Interviewer: The target is a putative periplasmic or secreted lipoprotein from Beggiatoa, possibly just one domain of it.

Target sequence: MPPVPALSALEVIRKFQRLGWVIRRQTGSHIMMNKVGHPALLVVPNHPEVARGTLRGLIRVAGLTVEEFIKA

Starting antibody Fv, numbered sequentially along each chain: VH: QVQLVQSGAEVKKPGASVKVSCKASGYTDGIYFISWVRQAPGQGIEWMGWIVGDSGSTNYAQKVQGRVTMTTDRSTSTAYMDLRSLRSDDTAVYYCARQAVPDAGDPDSSGFGGVWGQGTTVTVSS VL: DVVMTQSPLSLPVTLGQPASISCRSSQSLLDDDGDTDLNWFQQRPGQSPRRLIYKASNRASGVPDRFSGSGSGTDFTLKISRVEAEDVGFYYCMQDFEEPYTFGGGTKVEIK

Backbone model:
Amino acid sequence: MPPVPALSALEVIRKFQRLGWVIRRQTGSHIMMNKVGHPALLVVPNHPEVARGTLRGLIRVAGLTVEEFIKA
Amino acid sequence: QVQLVQSGAEVKKPGASVKVSCKASGYTDGIYFISWVRQAPGQGIEWMGWIVGDSGSTNYAQKVQGRVTMTTDRSTSTAYMDLRSLRSDDTAVYYCARQAVPDAGDPDSSGFGGVWGQGTTVTVSS
Amino acid sequence: DVVMTQSPLSLPVTLGQPASISCRSSQSLLDDDGDTDLNWFQQRPGQSPRRLIYKASNRASGVPDRFSGSGSGTDFTLKISRVEAEDVGFYYCMQDFEEPYTFGGGTKVEIK
């Protein structure tokens, strides 16, 4: 199982955008994304580094493998 | 180092439209939001909505929903706010404000209002 | 909508003395991650706003350390430890916890 990378909020959001997720709402601390046909809401911490456990949770909620996310 | 330069003052009659521009210069990489706010004479500040600079996704405040359109031109790094069906109570200074999504090299870029334009005075009078 | 209430509306200050501005939100601004989405802005006469404080207590880049923010939940304070002539202007608190983003009514700081 490949390790979850250490990424910034910017890098995480760019990868999800390439996978078809769209920014719908933002606050000072979070960016919310959804995707047509998916029931999930991704809540991305707006931080210079997203904790790996948090990123793993986002990947799981998006219905992806870590490998699919890394390749995006 | 990002600077936002807005278009000049406008005088309009009720029922007209106004389109204010907000040109970014300097560091423009990454994902960023341009918010528009306004400040009526002697009044506080009111948020109107935001646009994502790269994708053009928008979210408008309910008070201006249906009268406002925000757009971007990525080739010129310029955001636009078009407000239609102007009324005298739309008289205000309009500001653009930028929020970048942080990356590892810029921990201070998160949150609303890190960079502001100089303001554009719009006067609506008959 | 989240209502932001500032006090005082007008704050005459003596150069070199401390100043304090209060802001209260109609609901908690604390999110699930422990961040508090409360900002402070300065607007000098004839200028656009400038961010001083984000997430209740973090000083923005280039802001002098005489400015500090504190508070949590619904009650917040901006402090200037030693007021300088360049600090004259309006100060606004602002929440970006939920849309629509809302500002306090402003506090005018002036030298007496």

Where is the site?

Designer: It spans the target's helix from A9 to Q17, the strands and turn from V22 to I31, and loop residues S8 and N46 to P48. All structures and binding effects here are computed rather than measured.

Interviewer: Light-chain D33 hydrogen-bonds to target H30, while light-chain D37 lies against target G28 and bonds to S29. How would D33Q with D37N change engagement?

Designer: Predicted engagement is about the same, so the start remains the current lead. Q33 keeps the bond and adds packing against target H30 and P45, while N37 only grazes its partners. Neither charge seems essential.

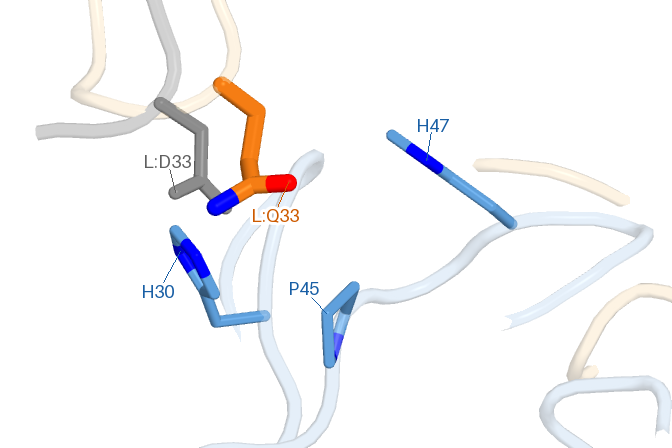
Light-chain D33Q near target H30, P45 and H47, with the old side chain gray, the new one orange and target residues blue. Here and below, any dashes link polar atoms that lie close in one sampled model; the text counts only contacts that most of the models share.

Interviewer: Heavy-chain D29 grazes target R14. Heavy-chain P102 bonds backbone to backbone with target L10 and rests against N46, H47 and P48. How would binding shift with D29F and P102G?

Designer: It would likely weaken greatly. No reliable pose emerges. Glycine may loosen a loop that proline stiffens, though D29F could also be responsible.

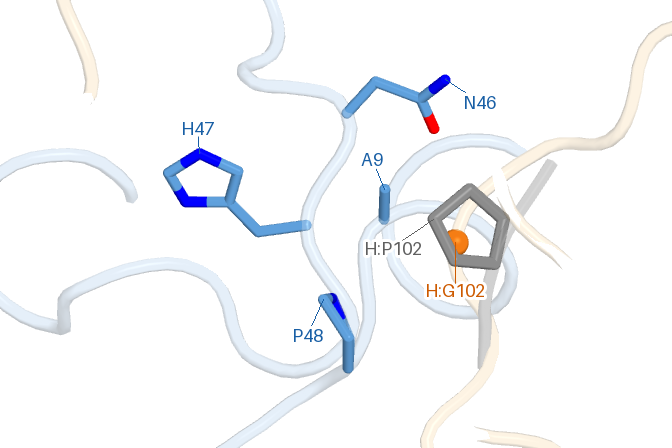
Heavy-chain P102G with target A9, N46, H47 and P48.

Interviewer: Heavy-chain S57 skims target V22 and I23, and heavy-chain D103 leans on target L10. Are S57A and D103G favourable or unfavourable?

Designer: Favourable in the prediction, and this design becomes the current lead. Both new residues make only faint contact. Removing a charge beside the hydrophobic L10 may help, but the changes aren't tested separately.

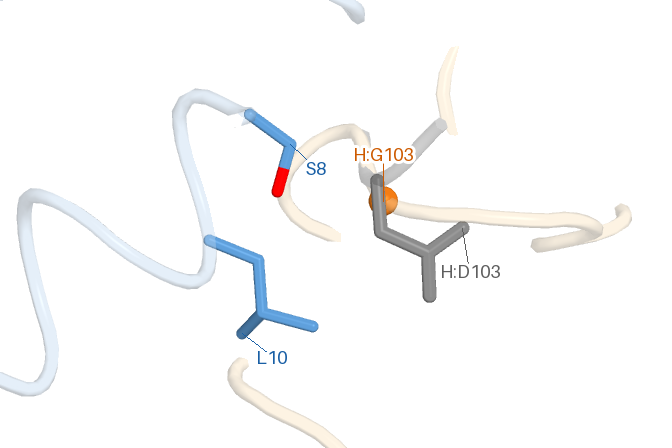
Heavy-chain D103G with target S8 and L10.

Interviewer: Heavy-chain I31 nestles against target L10, I13 and R14, and heavy-chain S55 brushes target Q17. Does a design with I31L and S55G bind more or less avidly?

Designer: About equally, as modelled, so neither change is kept. Leucine covers the same helix patch, and G55 has no lasting contact. A similar hydrophobic side chain apparently serves there.

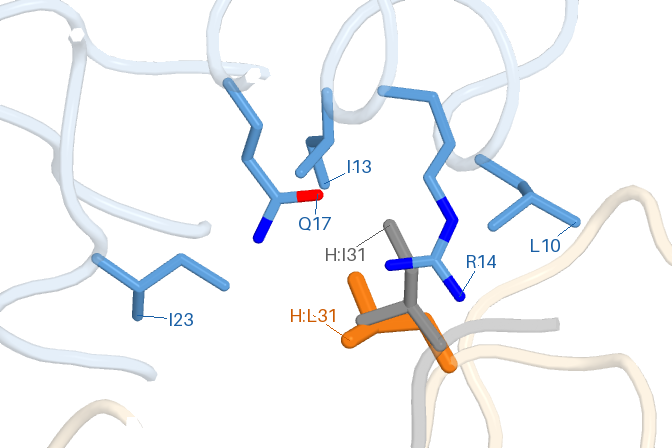
Heavy-chain I31L with target L10, I13, R14, Q17 and I23.

Interviewer: Heavy-chain I31 still covers that patch, and light-chain D35 hydrogen-bonds to target H47. Verdict on I31S with D35E?

Designer: Predicted to be highly detrimental. S31 hardly reaches the helix, and E35 loses its bond. Serine probably leaves the hydrophobic patch uncovered, though either loss could matter.

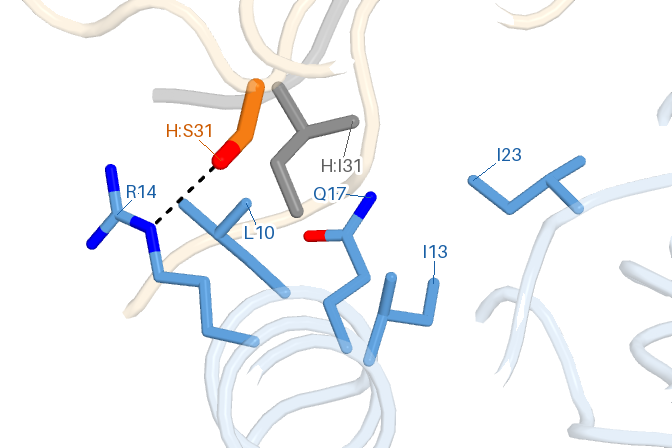
Heavy-chain I31S with target L10, I13, R14, Q17 and I23.

Interviewer: Heavy-chain W50 lies along target I23 to Q26, and heavy-chain A57 skims target V22 and I23. Do W50K and A57L damage the interface?

Designer: Yes, binding likely suffers badly. L57 reaches target R24, but K50 only grazes R24 and R25. Lysine lacks the broad ring and puts positive charge near arginines, a plausible explanation.

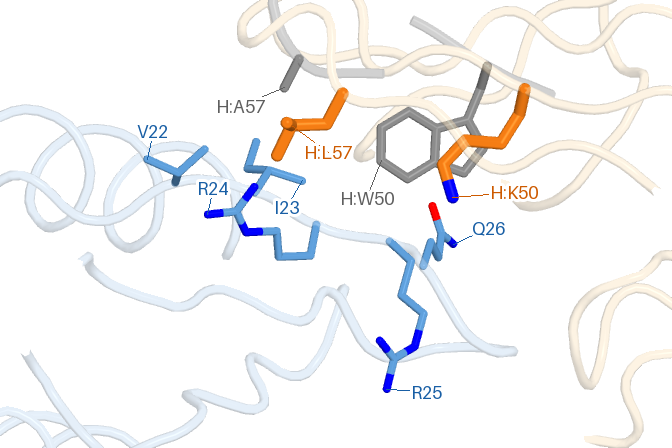
Heavy-chain W50K and A57L with target V22 to Q26.

Interviewer: Heavy-chain D54 and S55 both brush target Q17. What do D54E and S55N do to engagement?

Designer: They weaken it in the prediction. Yet E54 gains a salt bridge with target R14 and a hydrogen bond to Q17, while N55 skims V22. The contacts don't explain the decline.

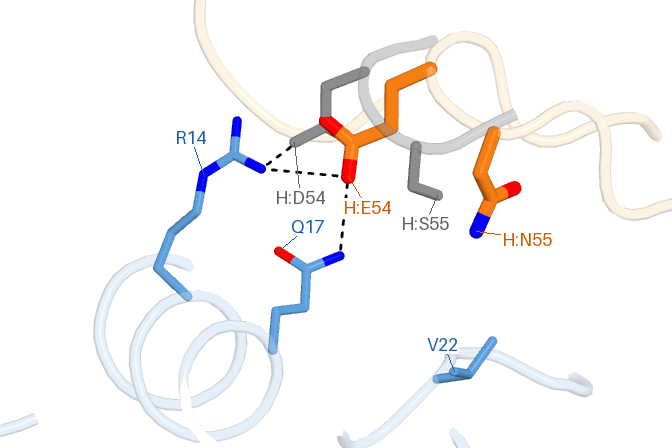
Heavy-chain D54E and S55N with target R14, Q17 and V22.

Interviewer: Heavy-chain G30 grazes target L10 and R14, and heavy-chain P102 sits between target L10 and the N46 loop. Which way does binding move with G30P and P102Q?

Designer: It would probably weaken sharply. P30 meets target R14, and Q102 keeps proline's contacts while adding a backbone bond to N46. However, heavy-chain W50 and light-chain Y101 lose contacts with target Q26, so altered loop shapes may unsettle the fit.

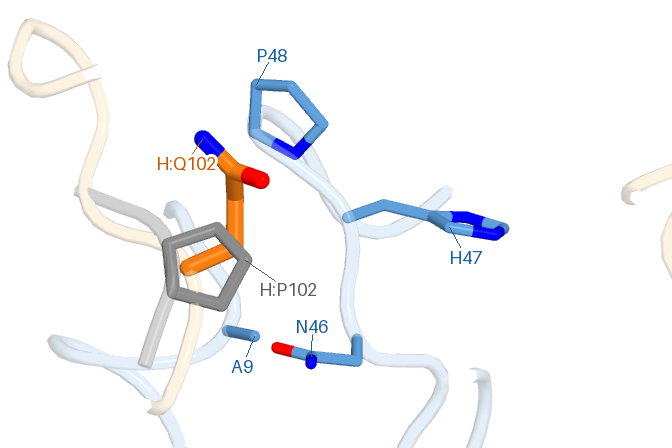
Heavy-chain P102Q with target A9, N46, H47 and P48.

Interviewer: Light-chain D37 meets target G28 and S29. Light-chain E99 forms a salt bridge with target R25 and bonds to the Q26 backbone. Are D37E and E99S favourable?

Designer: Strongly unfavourable, as computed, with no dependable pose. Serine cannot replace the salt bridge, and the longer E37 might crowd the turn. Either could be the cause.

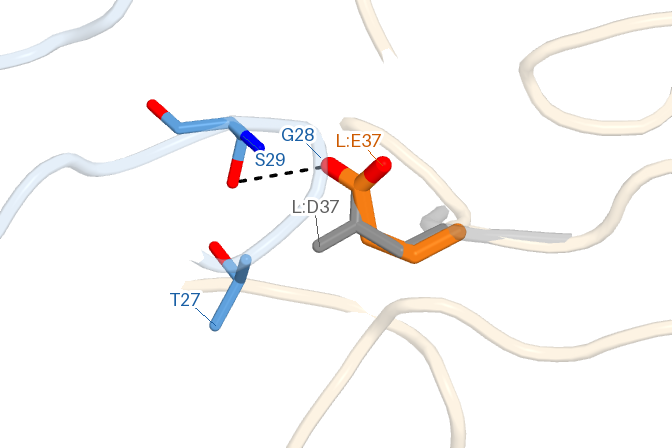
Light-chain D37E with target T27, G28 and S29.

Interviewer: Heavy-chain G113 has no lasting target contact, and light-chain D96 bonds backbone to backbone with target G28. More or less avid with G113M and D96N?

Designer: More avid by prediction, making this the current lead. N96 keeps the bond, light-chain F97 gains a backbone bond to target G28, and M113 stays off the target. Some packing fades elsewhere, so any benefit from either change may be indirect.

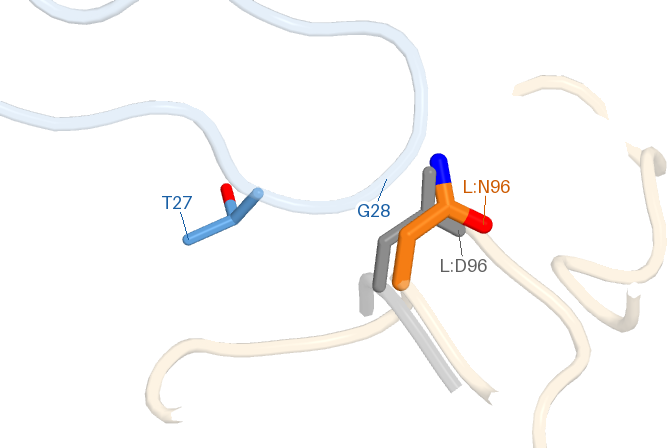
Light-chain D96N with target T27 and G28.

Interviewer: Light-chain F97 now bonds to target G28, and light-chain Y101 hydrogen-bonds to target Q26. Your verdict on F97Y with Y101L?

Designer: Very detrimental in the model. Y97 merely brushes target T27, L101 loses contact, and light-chain E99 loses its bond to target Q26. Leucine lacks tyrosine's hydroxyl, which probably helps anchor this strand.

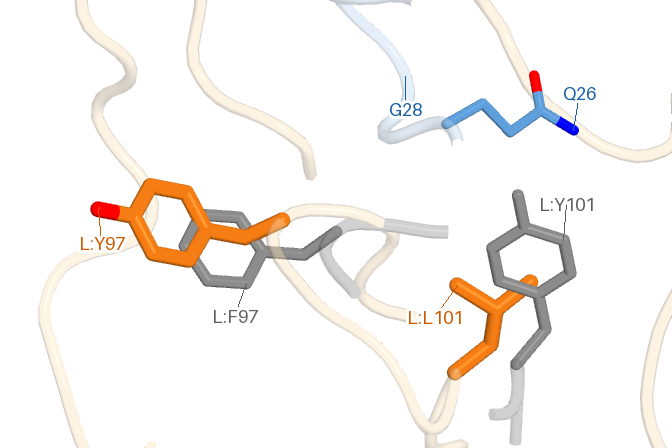
Light-chain F97Y and Y101L with target Q26 and G28.

Interviewer: Heavy-chain F33 presses against target I23, Q26 and I31, and heavy-chain P102 still meets target L10 and the N46 loop. Do F33Q and P102V harm the interface?

Designer: Yes, predicted binding suffers greatly. V102 keeps proline's contacts and adds backbone bonds, while Q33 trades packing for a bond to the target Q26 backbone. Those bonds seem poor compensation for aromatic packing or proline's rigidity.

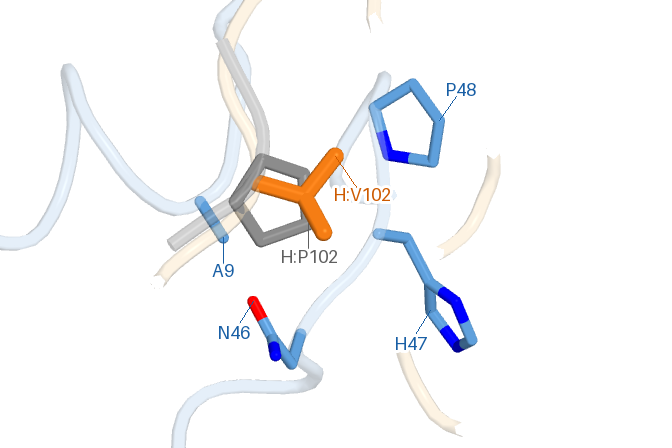
Heavy-chain P102V with target A9, N46, H47 and P48.

Interviewer: Heavy-chain V101 touches target A9 and L10, and light-chain N96 bonds to target G28. How would V101W and N96L affect engagement?

Designer: They are expected to weaken it greatly. W101 reaches target L10, I13, I31 and N46, and L96 keeps its bond. But heavy-chain P102 and light-chain F97 lose their backbone bonds, suggesting the added bulk displaces neighbours.

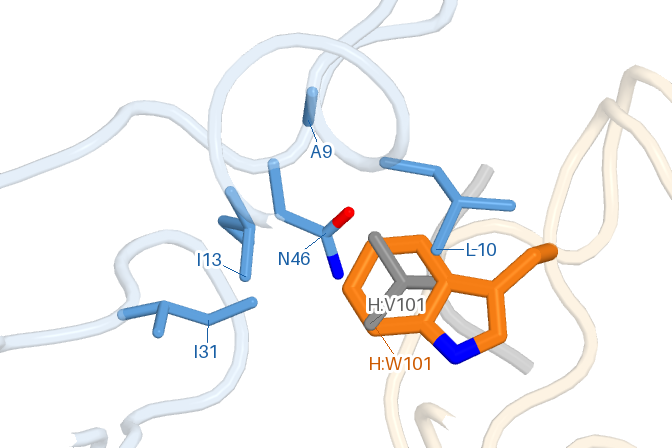
Heavy-chain V101W with target A9, L10, I13, I31 and N46.

Interviewer: Heavy-chain T28 makes no stable target contact, and light-chain F97 has its backbone bond to target G28. How would binding shift with T28S and F97H?

Designer: It would probably strengthen, and this design becomes the current lead. S28 stays clear, H97 only brushes target T27 and G28, and light-chain D35 gains a bond to target S29. The contacts give no clear explanation.

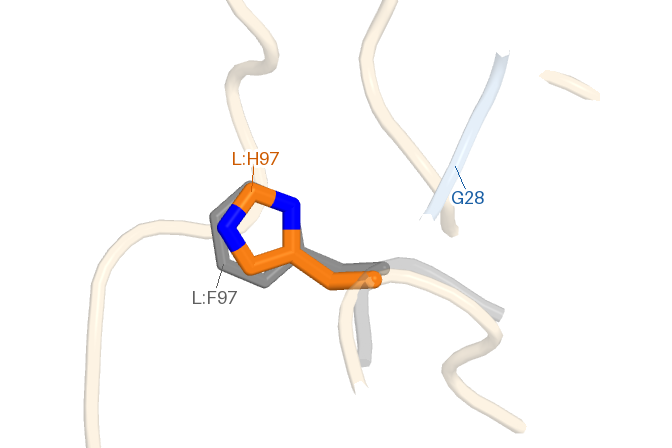
Light-chain F97H with target G28.

Interviewer: Heavy-chain G30 now bonds through its backbone to target R14, and heavy-chain Q99 hydrogen-bonds to target Q26. Favourable or unfavourable for G30V with Q99M?

Designer: Markedly unfavourable, by prediction. Both bonds go: V30 just grazes R14, and M99 simply rests against Q26. Methionine cannot match the amide's bonding, and the loop may need glycine's flexibility.

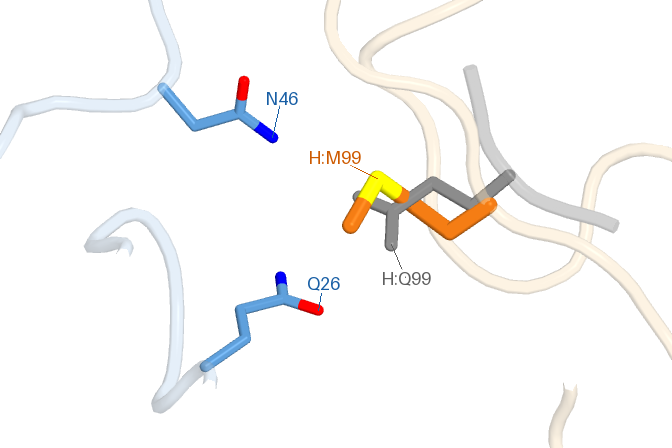
Heavy-chain Q99M with target Q26 and N46.

Interviewer: Heavy-chain F33 covers target I23, Q26 and I31, and light-chain D31 hydrogen-bonds to target S29. Is a design with F33L and D31E more or less avid?

Designer: Far less avid, as modelled. L33 scarcely reaches target Q26, and E31 lies against target H30 without the S29 bonds. Leucine may be too small and glutamate too long.

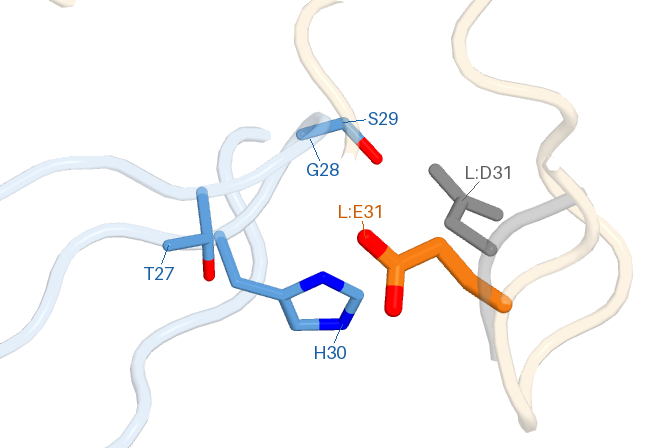
Light-chain D31E with target T27, G28, S29 and H30.

Interviewer: Heavy-chain S55 brushes target Q17, and heavy-chain N59 skims target R24 and R25. Verdict on S55M with N59I?

Designer: Predicted to be detrimental. M55 grazes target V22 and I59 settles against R25, but heavy-chain W50 and light-chain E99 lose packing along that strand. The newcomers may disturb better contacts.

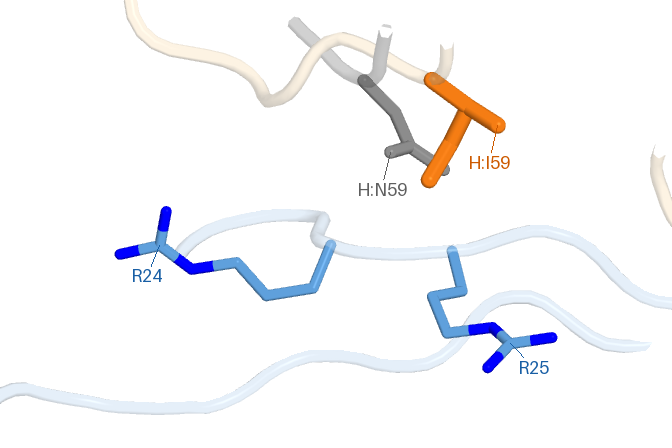
Heavy-chain N59I with target R24 and R25.

Interviewer: Which design is best overall?

Designer: The one carrying heavy-chain T28S, S57A, D103G and G113M with light-chain D96N and F97H. It is predicted to bind far better than the start, with a confidently modelled interface.

Final sequence: VH: QVQLVQSGAEVKKPGASVKVSCKASGYSDGIYFISWVRQAPGQGIEWMGWIVGDSGATNYAQKVQGRVTMTTDRSTSTAYMDLRSLRSDDTAVYYCARQAVPGAGDPDSSGFMGVWGQGTTVTVSS VL: DVVMTQSPLSLPVTLGQPASISCRSSQSLLDDDGDTDLNWFQQRPGQSPRRLIYKASNRASGVPDRFSGSGSGTDFTLKISRVEAEDVGFYYCMQNHEEPYTFGGGTKVEIK

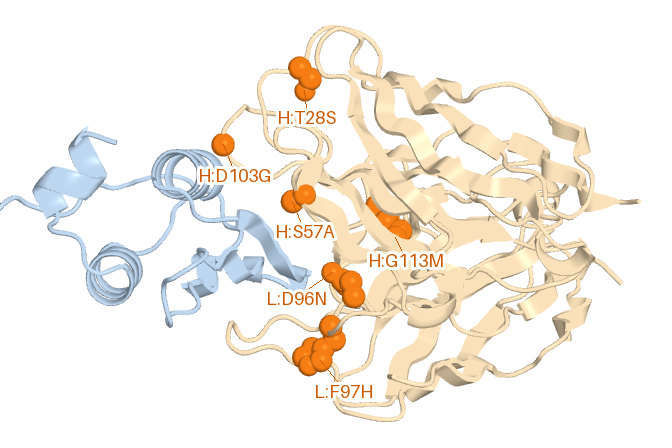
The final complex, with the target pale blue, the binder pale orange and side chains that differ from the start as orange spheres.

Interviewer: What does this target want from a binder?

Designer: The changes come in pairs, so individual roles are inferred. On the target's helix, the predictions favor isoleucine or leucine at heavy-chain 31, compact heavy-chain V101, and heavy-chain P102 bridging to the N46 loop. Along the strands they favor aromatic heavy-chain F33 and W50, with heavy-chain Q99 and light-chain Y101 bonding to target Q26 and acidic light-chain E99 pairing with target R25. Around the target's G28 turn, they favor short polar side chains at light-chain 31, 35, 37 and 96.

They disfavor replacing heavy-chain G30 or P102, removing the aromatic rings, lengthening those light-chain aspartates to glutamate, and adding bulk at heavy-chain 55 or 101. Extra contacts alone are a poor guide: the predicted gains come from changes at the margins that leave these anchoring side chains in place.